Researcher: The surface this antibody Fv covers is a hydrophobic patch of strands and the surrounding loops on a DUF2950 domain-containing protein from Thiocapsa sp. KS1.

The target sequence is MGPLVDDAIEEGYEVGDDGEGRRPYHGYYFKILTAQGPSAPGGAKPYLEGGKLADGFGLLAWPASYGNSGIMSFQVNQRGLVYQADLGEDTAAVAEAIDAYDPGEGWEPVVD

The starting binder is VH: QVQLQESGPGLVAPSQSLSITCTVSGFPLLLTIINWVRQPPGKGLEWLGMILFEDITAYNSALKSRLSISKDNSKSQVFLKMNSLHTDDTARYYCARAVREGALYWGQGTTVTVSS VL: DIVLTQSPASLSASVGETVTITCRASGNIDKYVAWYQQKQGKSPQLLVYYASNLADGVPSRFSGSGSGTQYSLKINSLQPDDFGSYYCQHSENFPYTFGGGTKLEIK

The predicted pose of the binder on its target:
């Protein structure tokens, strides 16, 4: 975990819902996660209720250039525990396929 | 150790605005979710809202029209602003870090008195 | 909004006794419950998260339990330092809410 993560995250700045036109912030891409998956405590559930994030929100952060701007990807939901994983050389493709907060196999908690 | 320190105005007149700063140390603020909670004198706790990014916020709907939470990661600071104050807004205001499953580690709190 | 009903509102107990405080939710909160201790004039301090996990540094005489809509905090072998107010809190959905509190007085 590097200082770039400390300075980088600003959700929503010119990022489209389909992932096209994402703008990196300090070497990372970000997207909002609107559901949690089966690995989350409490199991899978949507966060959207009536088009609003009434039941939670998640965030996924991944390096814009794997190996150059960062190695680890991160996810967190409203409940505060950040998980990290090295998604490998295919990080961008893996991250684009992630649509839920789901800290399953390969994700480790980032603790104090 | 992770620490949270609130700094606020102390005394504010009704109809004015409240601004409170939460300074975070000992942990990177960037992916840290900060909650705001208040406690009127002798009463229970009321959740006001939370922020992860400037754009990822949730607010207590009863107060949403008057609240704004923002953060500056470079300064390790989170800000609570509340407009149109009433005497009922007199309370100790806390910032609190979400740590596990929505549980909170709390700052010391700062007392705000709304009085004419 | 999920309402947390805490009971009892107050209780007195002697050092060495065991007490139980309950928190009932108006809807399923799936163990997303935290318990806090608050001393007079101080900020709340985390005791238990996710219904049953002790926070770092909390003595093992504290324990949490429950599921669904019913949760409890148990304090075995009360010590003088245990008096104060206790609150439950849920984080299942927004808004987060707190129980009304339990004031524990030591005889």
């Amino acid at each position: 975990m590097g200082p770039l993560v400390d300075d980088a995250i600003e959700e929503g700045y010119e990022v489209g819902d389909d992932g096209e036109g994402r703008r990196p912030y300090h070497g990372y891409y970000f997207k909002i996660l609107t559901a949690q998956g089966p690995s989350a405590p409490g199991g899978a559930k949507p966060y959207l209720e009536g088009g609003k994030l009434a039941d939670g929100f998640g965030l996924l952060a991944w390096p814009a250039s794997y190996g150059n701007s960062g190695i680890m990807s991160f996810q967190v939901n409203q409940r505060g525990l950040v998980y990290q994983a090295d998604l490998g050389e295919d990080t961008a493709a893996v991250a684009e396929a992630i649509d839920a907060y789901d800290p399953g196999e390969g994700w480790e908690p980032v603790v104090d | 150790q992770v620490q949270l320190q609130e700094s606020g105005p102390g005394l504010v007149a009704p109809s004015q605005s409240l601004s409170i700063t939460c300074t975070v140390s000992g942990f990177p603020l960037l992916l840290t979710i900060i909650n705001w909670v208040r406690q009127p004198p002798g009463k229970g706790l009321e959740w006001l809202g939370m922020i992860l990014f400037e754009d990822i916020t949730a607010y207590n709907s009863a107060l949403k029209s008057r609240l704004s939470i923002s953060k500056d990661n470079s300064k390790s600071q989170v800000f609570l602003k509340m407009n149109s104050l009433h005497t009922d807004d007199t309370a100790r205001y806390y910032c609190a870090r979400a740590v596990r499953e929505g549980a909170l580690y709390w700052g010391q709190g700062t007392t705000v008195t709304v009085s004419s | 909004d999920i309402v947390l009903t805490q009971s009892p509102a107050s209780l007195s107990a002697s050092v060495g006794e065991t007490v139980t405080i309950t928190c009932r939710a108006s809807g399923n909160i799936d163990k997303y419950v935290a318990w806090y201790q608050q001393k007079q004039g101080k900020s709340p301090q985390l005791l238990v998260y996710y219904a049953s996990n002790l926070a770092d540094g909390v003595p093992s005489r504290f324990s949490g339990s429950g599921s669904g809509t019913q949760y409890s905090l148990k304090i075995n072998s009360l010590q003088p330092d245990d008096f104060g107010s206790y609150y439950c809190q849920h984080s299942e959905n927004f808004p987060y809410t707190f129980g009304g509190g339990t004031k524990l007085e030591i005889k």

Modeller: All the structures and binding outcomes here are computed, and none is measured. Numbering is sequential along each chain. Binder residues carry VH or VL, and the others belong to the target. The baseline is the best design so far.

Researcher: Can you tell me whether L to I at position 30 and T to S at position 57, both in VH, damage the interface?

Modeller: No, predicted binding benefits, and this variant becomes the baseline. The pose shifts, and VH residue 30 trades target V5 and D6 for Y25 and F30, whose rings plausibly suit a branched hydrophobic side chain. VH residue 57 makes little contact either way, though neither mutation is tested alone.

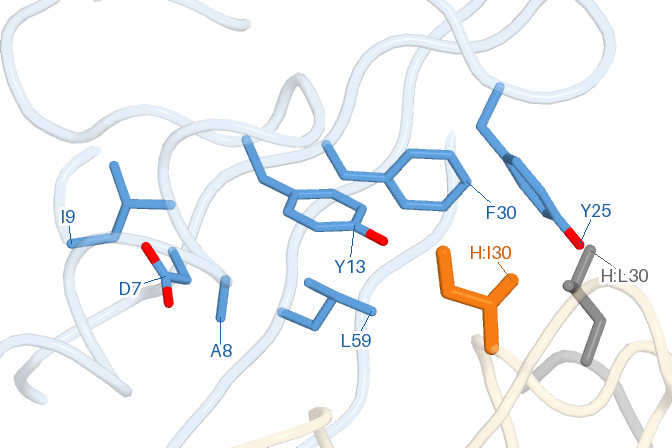
L to I at VH position 30, with the old side chain gray, the new one orange, and target residues including Y25 and F30 blue. Dashes in these pictures mark polar contacts in a single prediction; some don't hold up in repeat predictions, and the text doesn't count them.

Researcher: Is the binder worse after F to R at position 53 and G to N at position 102 in VH?

Modeller: Yes, it is predicted to bind far worse. VH R53 keeps target I32 but loses Y13 and L59, suggesting that charge fits this hydrophobic patch poorly. VH N102 adds a hydrogen bond to the target Q78 backbone, but the pose shifts and VL F94 leaves target G56 and F57.

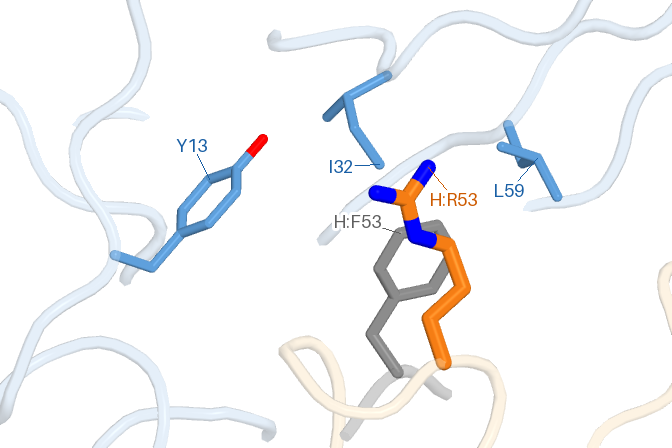
F to R at VH position 53, with target Y13, I32 and L59.

Researcher: Do F to I at VH position 27 and Y to H at VL position 32 strengthen, weaken or preserve binding?

Modeller: They weaken it, by this estimate. The smaller VH I27 loses target V82 and only grazes D112. VL H32 keeps the tyrosine's contacts with target P41 and R79, but in the shifted pose VL E92 loses its hydrogen bond to R79.

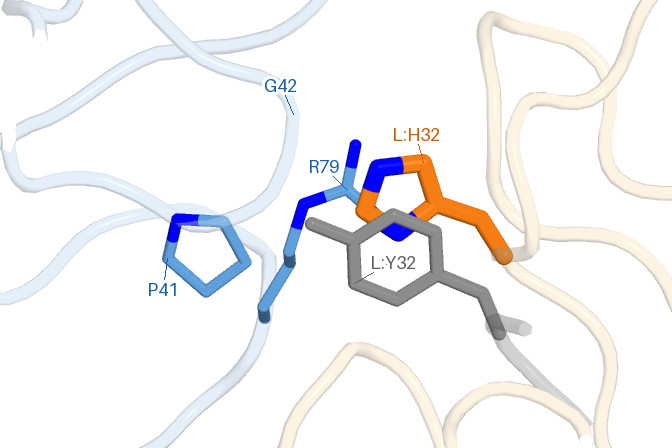
Y to H at VL position 32, with target P41, G42 and R79.

Researcher: Do L to T at position 52 and G to Y at position 102 in VH sacrifice binding strength?

Modeller: Yes, a great deal of predicted strength. No reliable pose emerges, so the new contacts are unknown. Threonine may cover target F57 and L59 less well than leucine, and tyrosine may crowd the glycine's backbone contact with R79.

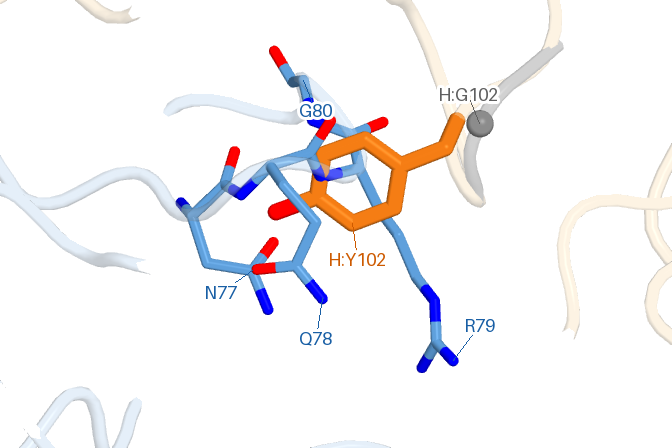
G to Y at VH position 102, laid onto the baseline pose beside target N77 through G80.

Researcher: In which direction do G to E at VH position 102 and F to H at VL position 94 push binding?

Modeller: Sharply downward, in the prediction. VH E102 keeps the backbone bond to target R79 and adds packing, but the pose moves and VL S91 and VL E92 lose their bonds to that arginine. The more polar VL H94 abandons target G56, F57 and Q78 for the L4 backbone.

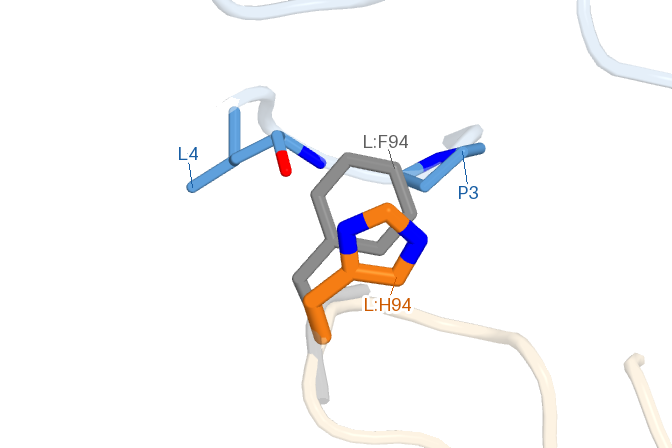
F to H at VL position 94, with target P3 and L4 and the old binder laid onto the new pose.

Researcher: Would R to N at VH position 100 and F to L at VL position 94 damage the interface?

Modeller: Yes, binding is expected to suffer. VH residue 100 only brushes the target either way, while VL L94 exchanges target G56, F57 and Q78 for L4, suggesting that the original site prefers phenylalanine. VH E101 also loses its backbone bond to target R79.

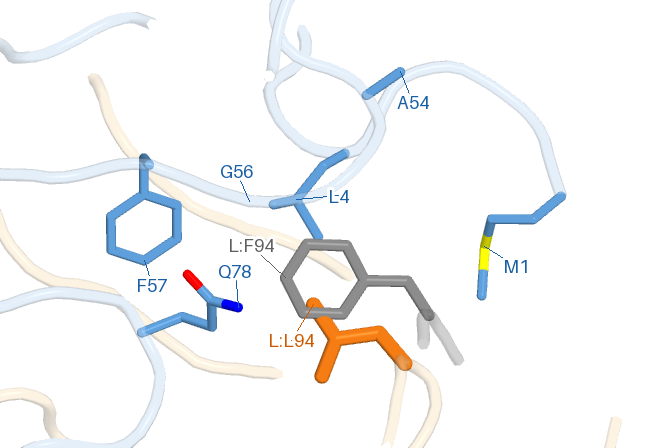
F to L at VL position 94, with target L4, G56, F57 and Q78.

Researcher: Is it a worse binder with I to F at position 30 and E to I at position 54 in VH?

Modeller: Yes, much worse, as modelled. VH F30 moves from target Y25 and F30 to Y28. VH I54 finds new packing on target F30 and L59, but the binder shifts and loses contacts at V82, Q78 and F57. The added hydrophobic contact seems to come at the expense of the existing fit.

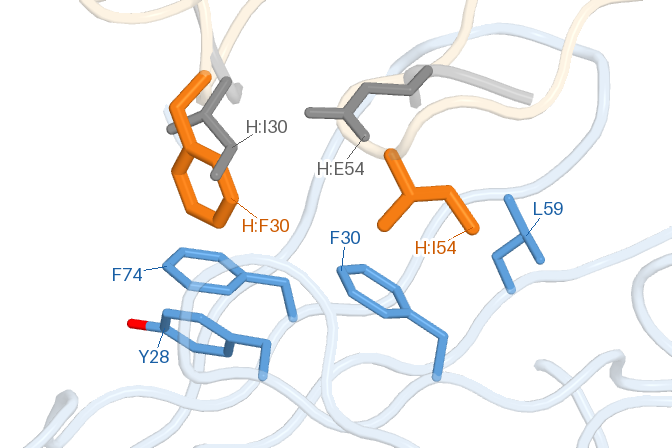
I to F at VH position 30 and E to I at VH position 54, with target Y28, F30 and L59 and the old binder laid onto the new pose.

Researcher: What is your best estimate for F to L at VH position 53 with Y to G at VL position 32?

Modeller: Predicted binding weakens. VH L53 holds target Y13 and L59 but no longer reaches I32. VL G32 has no ring to lay against target P41 and R79, and two VL backbone bonds to R79 also disappear.

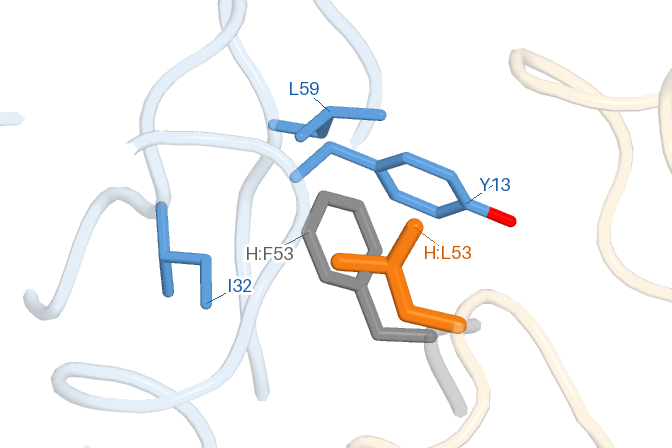
F to L at VH position 53, with target Y13, I32 and L59.

Researcher: Do E to D at VH position 101 and Y to F at VL position 32 cost binding strength?

Modeller: No, computed strength improves, and both mutations join the baseline. VH D101 keeps the backbone bond to target R79, and VH R100 gains one. VL F32 gives up the tyrosine's hydrogen bond but rests against target G42 as well as P41 and R79, so the ring appears to matter more than the hydroxyl.

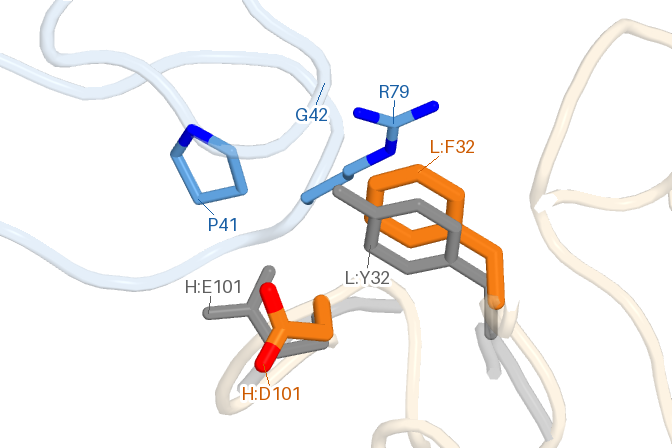
Y to F at VL position 32 and E to D at VH position 101, with target P41, G42 and R79.

Researcher: Which way do L to Y at position 52 and R to H at position 100 in VH push binding?

Modeller: Far downward, by prediction. VH Y52 gains a hydrogen bond to the target F57 backbone but loses G58. VH H100 loses the arginine's backbone bond to target R79 and most of its contact with L81. The new bond apparently cannot compensate.

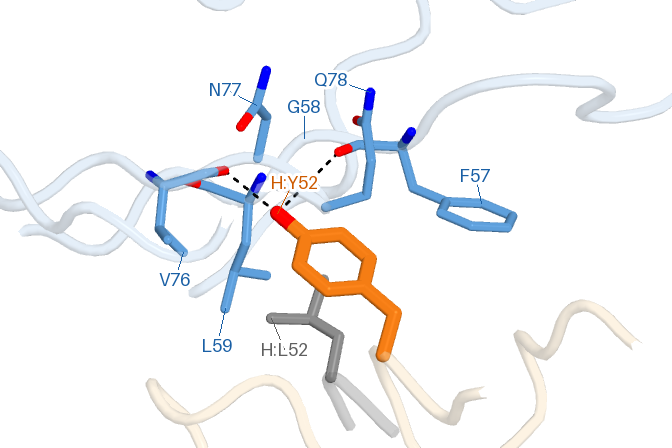
L to Y at VH position 52, with target F57, G58 and L59.

Researcher: Do F to M at position 53 and R to N at position 97 in VH harm the interface?

Modeller: Yes, modelled binding suffers. VH M53 retains target I32 but loses Y13 and L59, and the neutral VH N97 cannot replace the salt bridge to target D112. Either loss could be responsible.

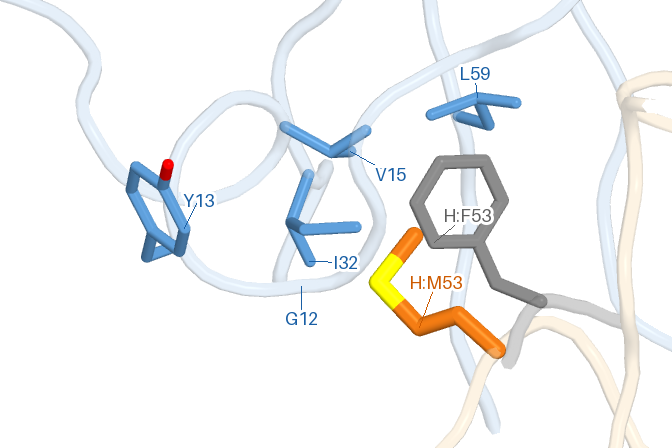
F to M at VH position 53, with target Y13, I32 and L59.

Researcher: Is the binder worse than the baseline after I to F at position 30 and R to G at position 100 in VH?

Modeller: Yes, far worse in the prediction. VH F30 touches target F30 but not Y25. VH G100 loses target L81, and both it and VH D101 lose their backbone bonds to R79, perhaps because glycine loosens the loop.

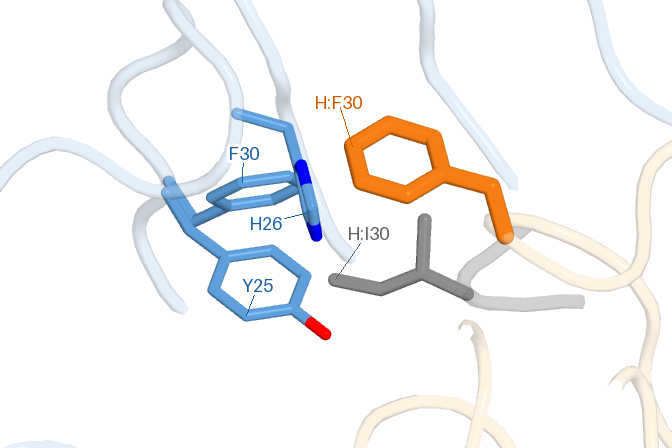
I to F at VH position 30, with target Y25, H26 and F30.

Researcher: Would you estimate that G to V at VH position 102 and S to G at VL position 91 strengthen, weaken or preserve binding?

Modeller: They are predicted to weaken it greatly. Both original residues bond to target R79 through their backbones. Valine may crowd that site, but the variant's pose is too uncertain to say.

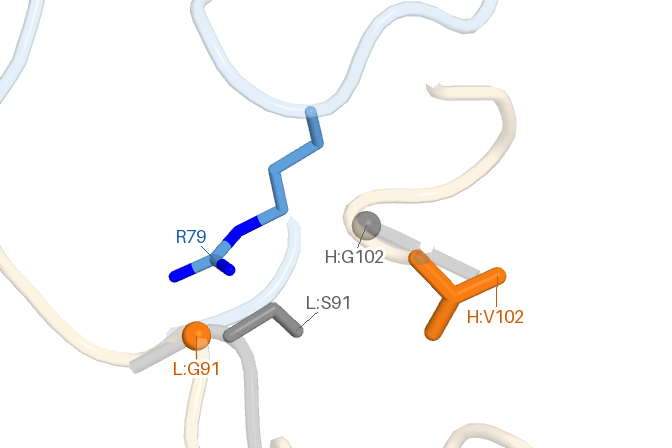
S to G at VL position 91 and G to V at VH position 102, with target R79.

Researcher: Is strength sacrificed by I to V at position 33 and I to L at position 56 in VH?

Modeller: No, predicted strength improves, and both enter the baseline. VH V33 adds target G80 to its Q78 contact, VH L56 keeps target I32 and F57 while releasing L53, and VH L52 gains target V76. The packing may fit better, but VH F53 loses target I32 and VH R100 its bond to R79, so the contacts only partly explain the gain.

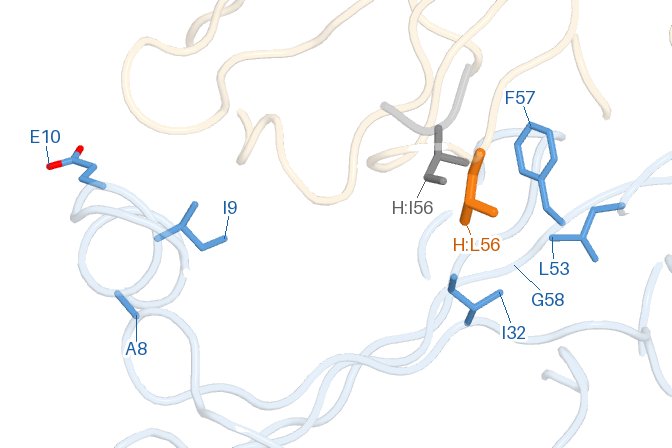
I to L at VH position 56, with target I32, L53 and F57.

Researcher: Where do L to V at position 31 and L to Y at position 56 in VH push binding?

Modeller: Downward, as computed. The shorter VH V31 keeps target V82 but loses F74. VH Y56 adds target L53, yet VH L52 loses target V76, possibly because the larger ring disturbs nearby packing.

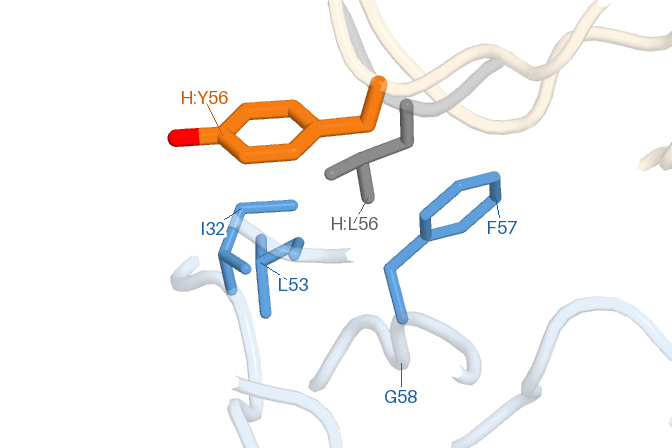
L to Y at VH position 56, with target I32, L53 and F57.

Researcher: Can you say whether A to D at position 98 and G to A at position 102 in VH damage the interface?

Modeller: Yes, predicted binding suffers badly, and the binder adopts a different pose. VH D98 loses the alanine's light contact with target Q78 through G80, and VH A102 loses the backbone bond to R79. There may be little room here for charge or even a methyl group.

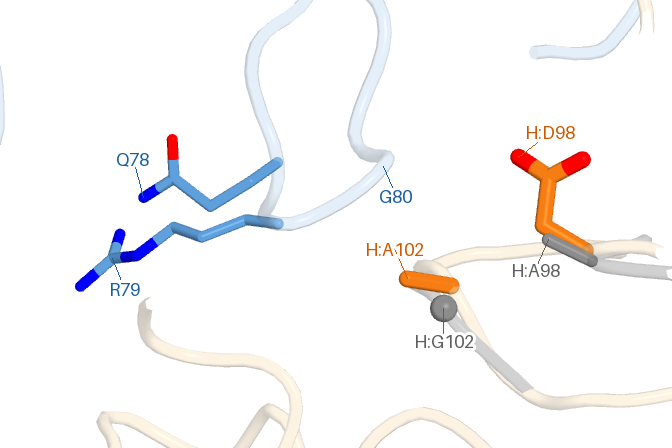
G to A at VH position 102 and A to D at VH position 98, with target Q78 through G80 and the old binder laid onto the new pose.

Researcher: Is the binder worse after I to R at position 30 and L to D at position 56 in VH?

Modeller: Yes, it is expected to bind far worse. VH R30 loses target Y25 and F30, while VH D56 loses target F57 and only skims I32 and L53. Both put charge against hydrophobic surface, a likely reason for the decline.

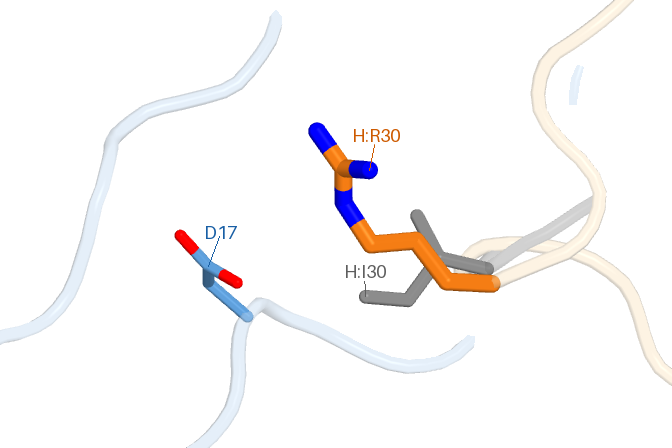
I to R at VH position 30, with target D17 and the old binder laid onto the new pose.

Researcher: Which design comes out best overall?

Modeller: The one carrying VH I30, VH V33, VH L56, VH S57, VH D101 and VL F32, which is predicted to bind far better than the start.

Its sequence is VH: QVQLQESGPGLVAPSQSLSITCTVSGFPLILTVINWVRQPPGKGLEWLGMILFEDLSAYNSALKSRLSISKDNSKSQVFLKMNSLHTDDTARYYCARAVRDGALYWGQGTTVTVSS VL: DIVLTQSPASLSASVGETVTITCRASGNIDKFVAWYQQKQGKSPQLLVYYASNLADGVPSRFSGSGSGTQYSLKINSLQPDDFGSYYCQHSENFPYTFGGGTKLEIK

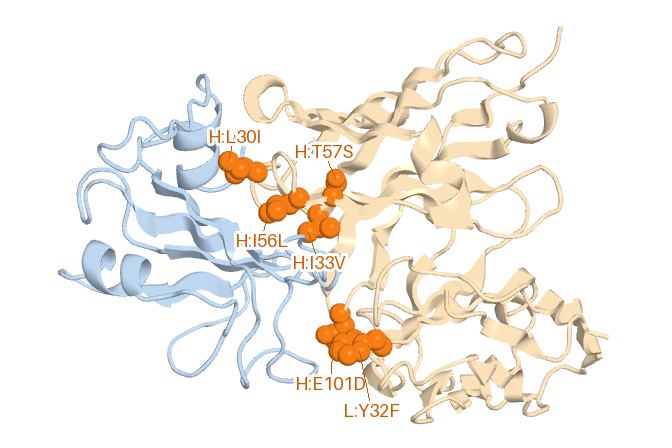
The whole final complex, with the target pale blue, the binder pale orange, and side chains that differ from the start as orange spheres.

Researcher: What does this target want from a binder?

Modeller: The mutations come in pairs, so preferences at single positions are inferences. The predictions favor surrounding target R79 with backbone hydrogen bonds from VH D101, VH G102, VL S91 and VL E92, with the VL F32 ring alongside. They also favor keeping VH R100 against target L81 and the salt bridge from VH R97 to target D112.

On the hydrophobic surface, they favor aliphatic side chains of the appropriate size: isoleucine at VH position 30, valine at VH position 33, and leucine at VH positions 31, 52 and 56. Phenylalanine is preferred at VH position 53, against target Y13 and L59, and at VL position 94, against target G56, F57 and Q78.

They disfavor charge at VH positions 30, 53 and 56, aromatic rings at VH positions 30, 52 and 56, and replacing the glycine at VH position 102, where every variant with a side chain is predicted to bind far worse.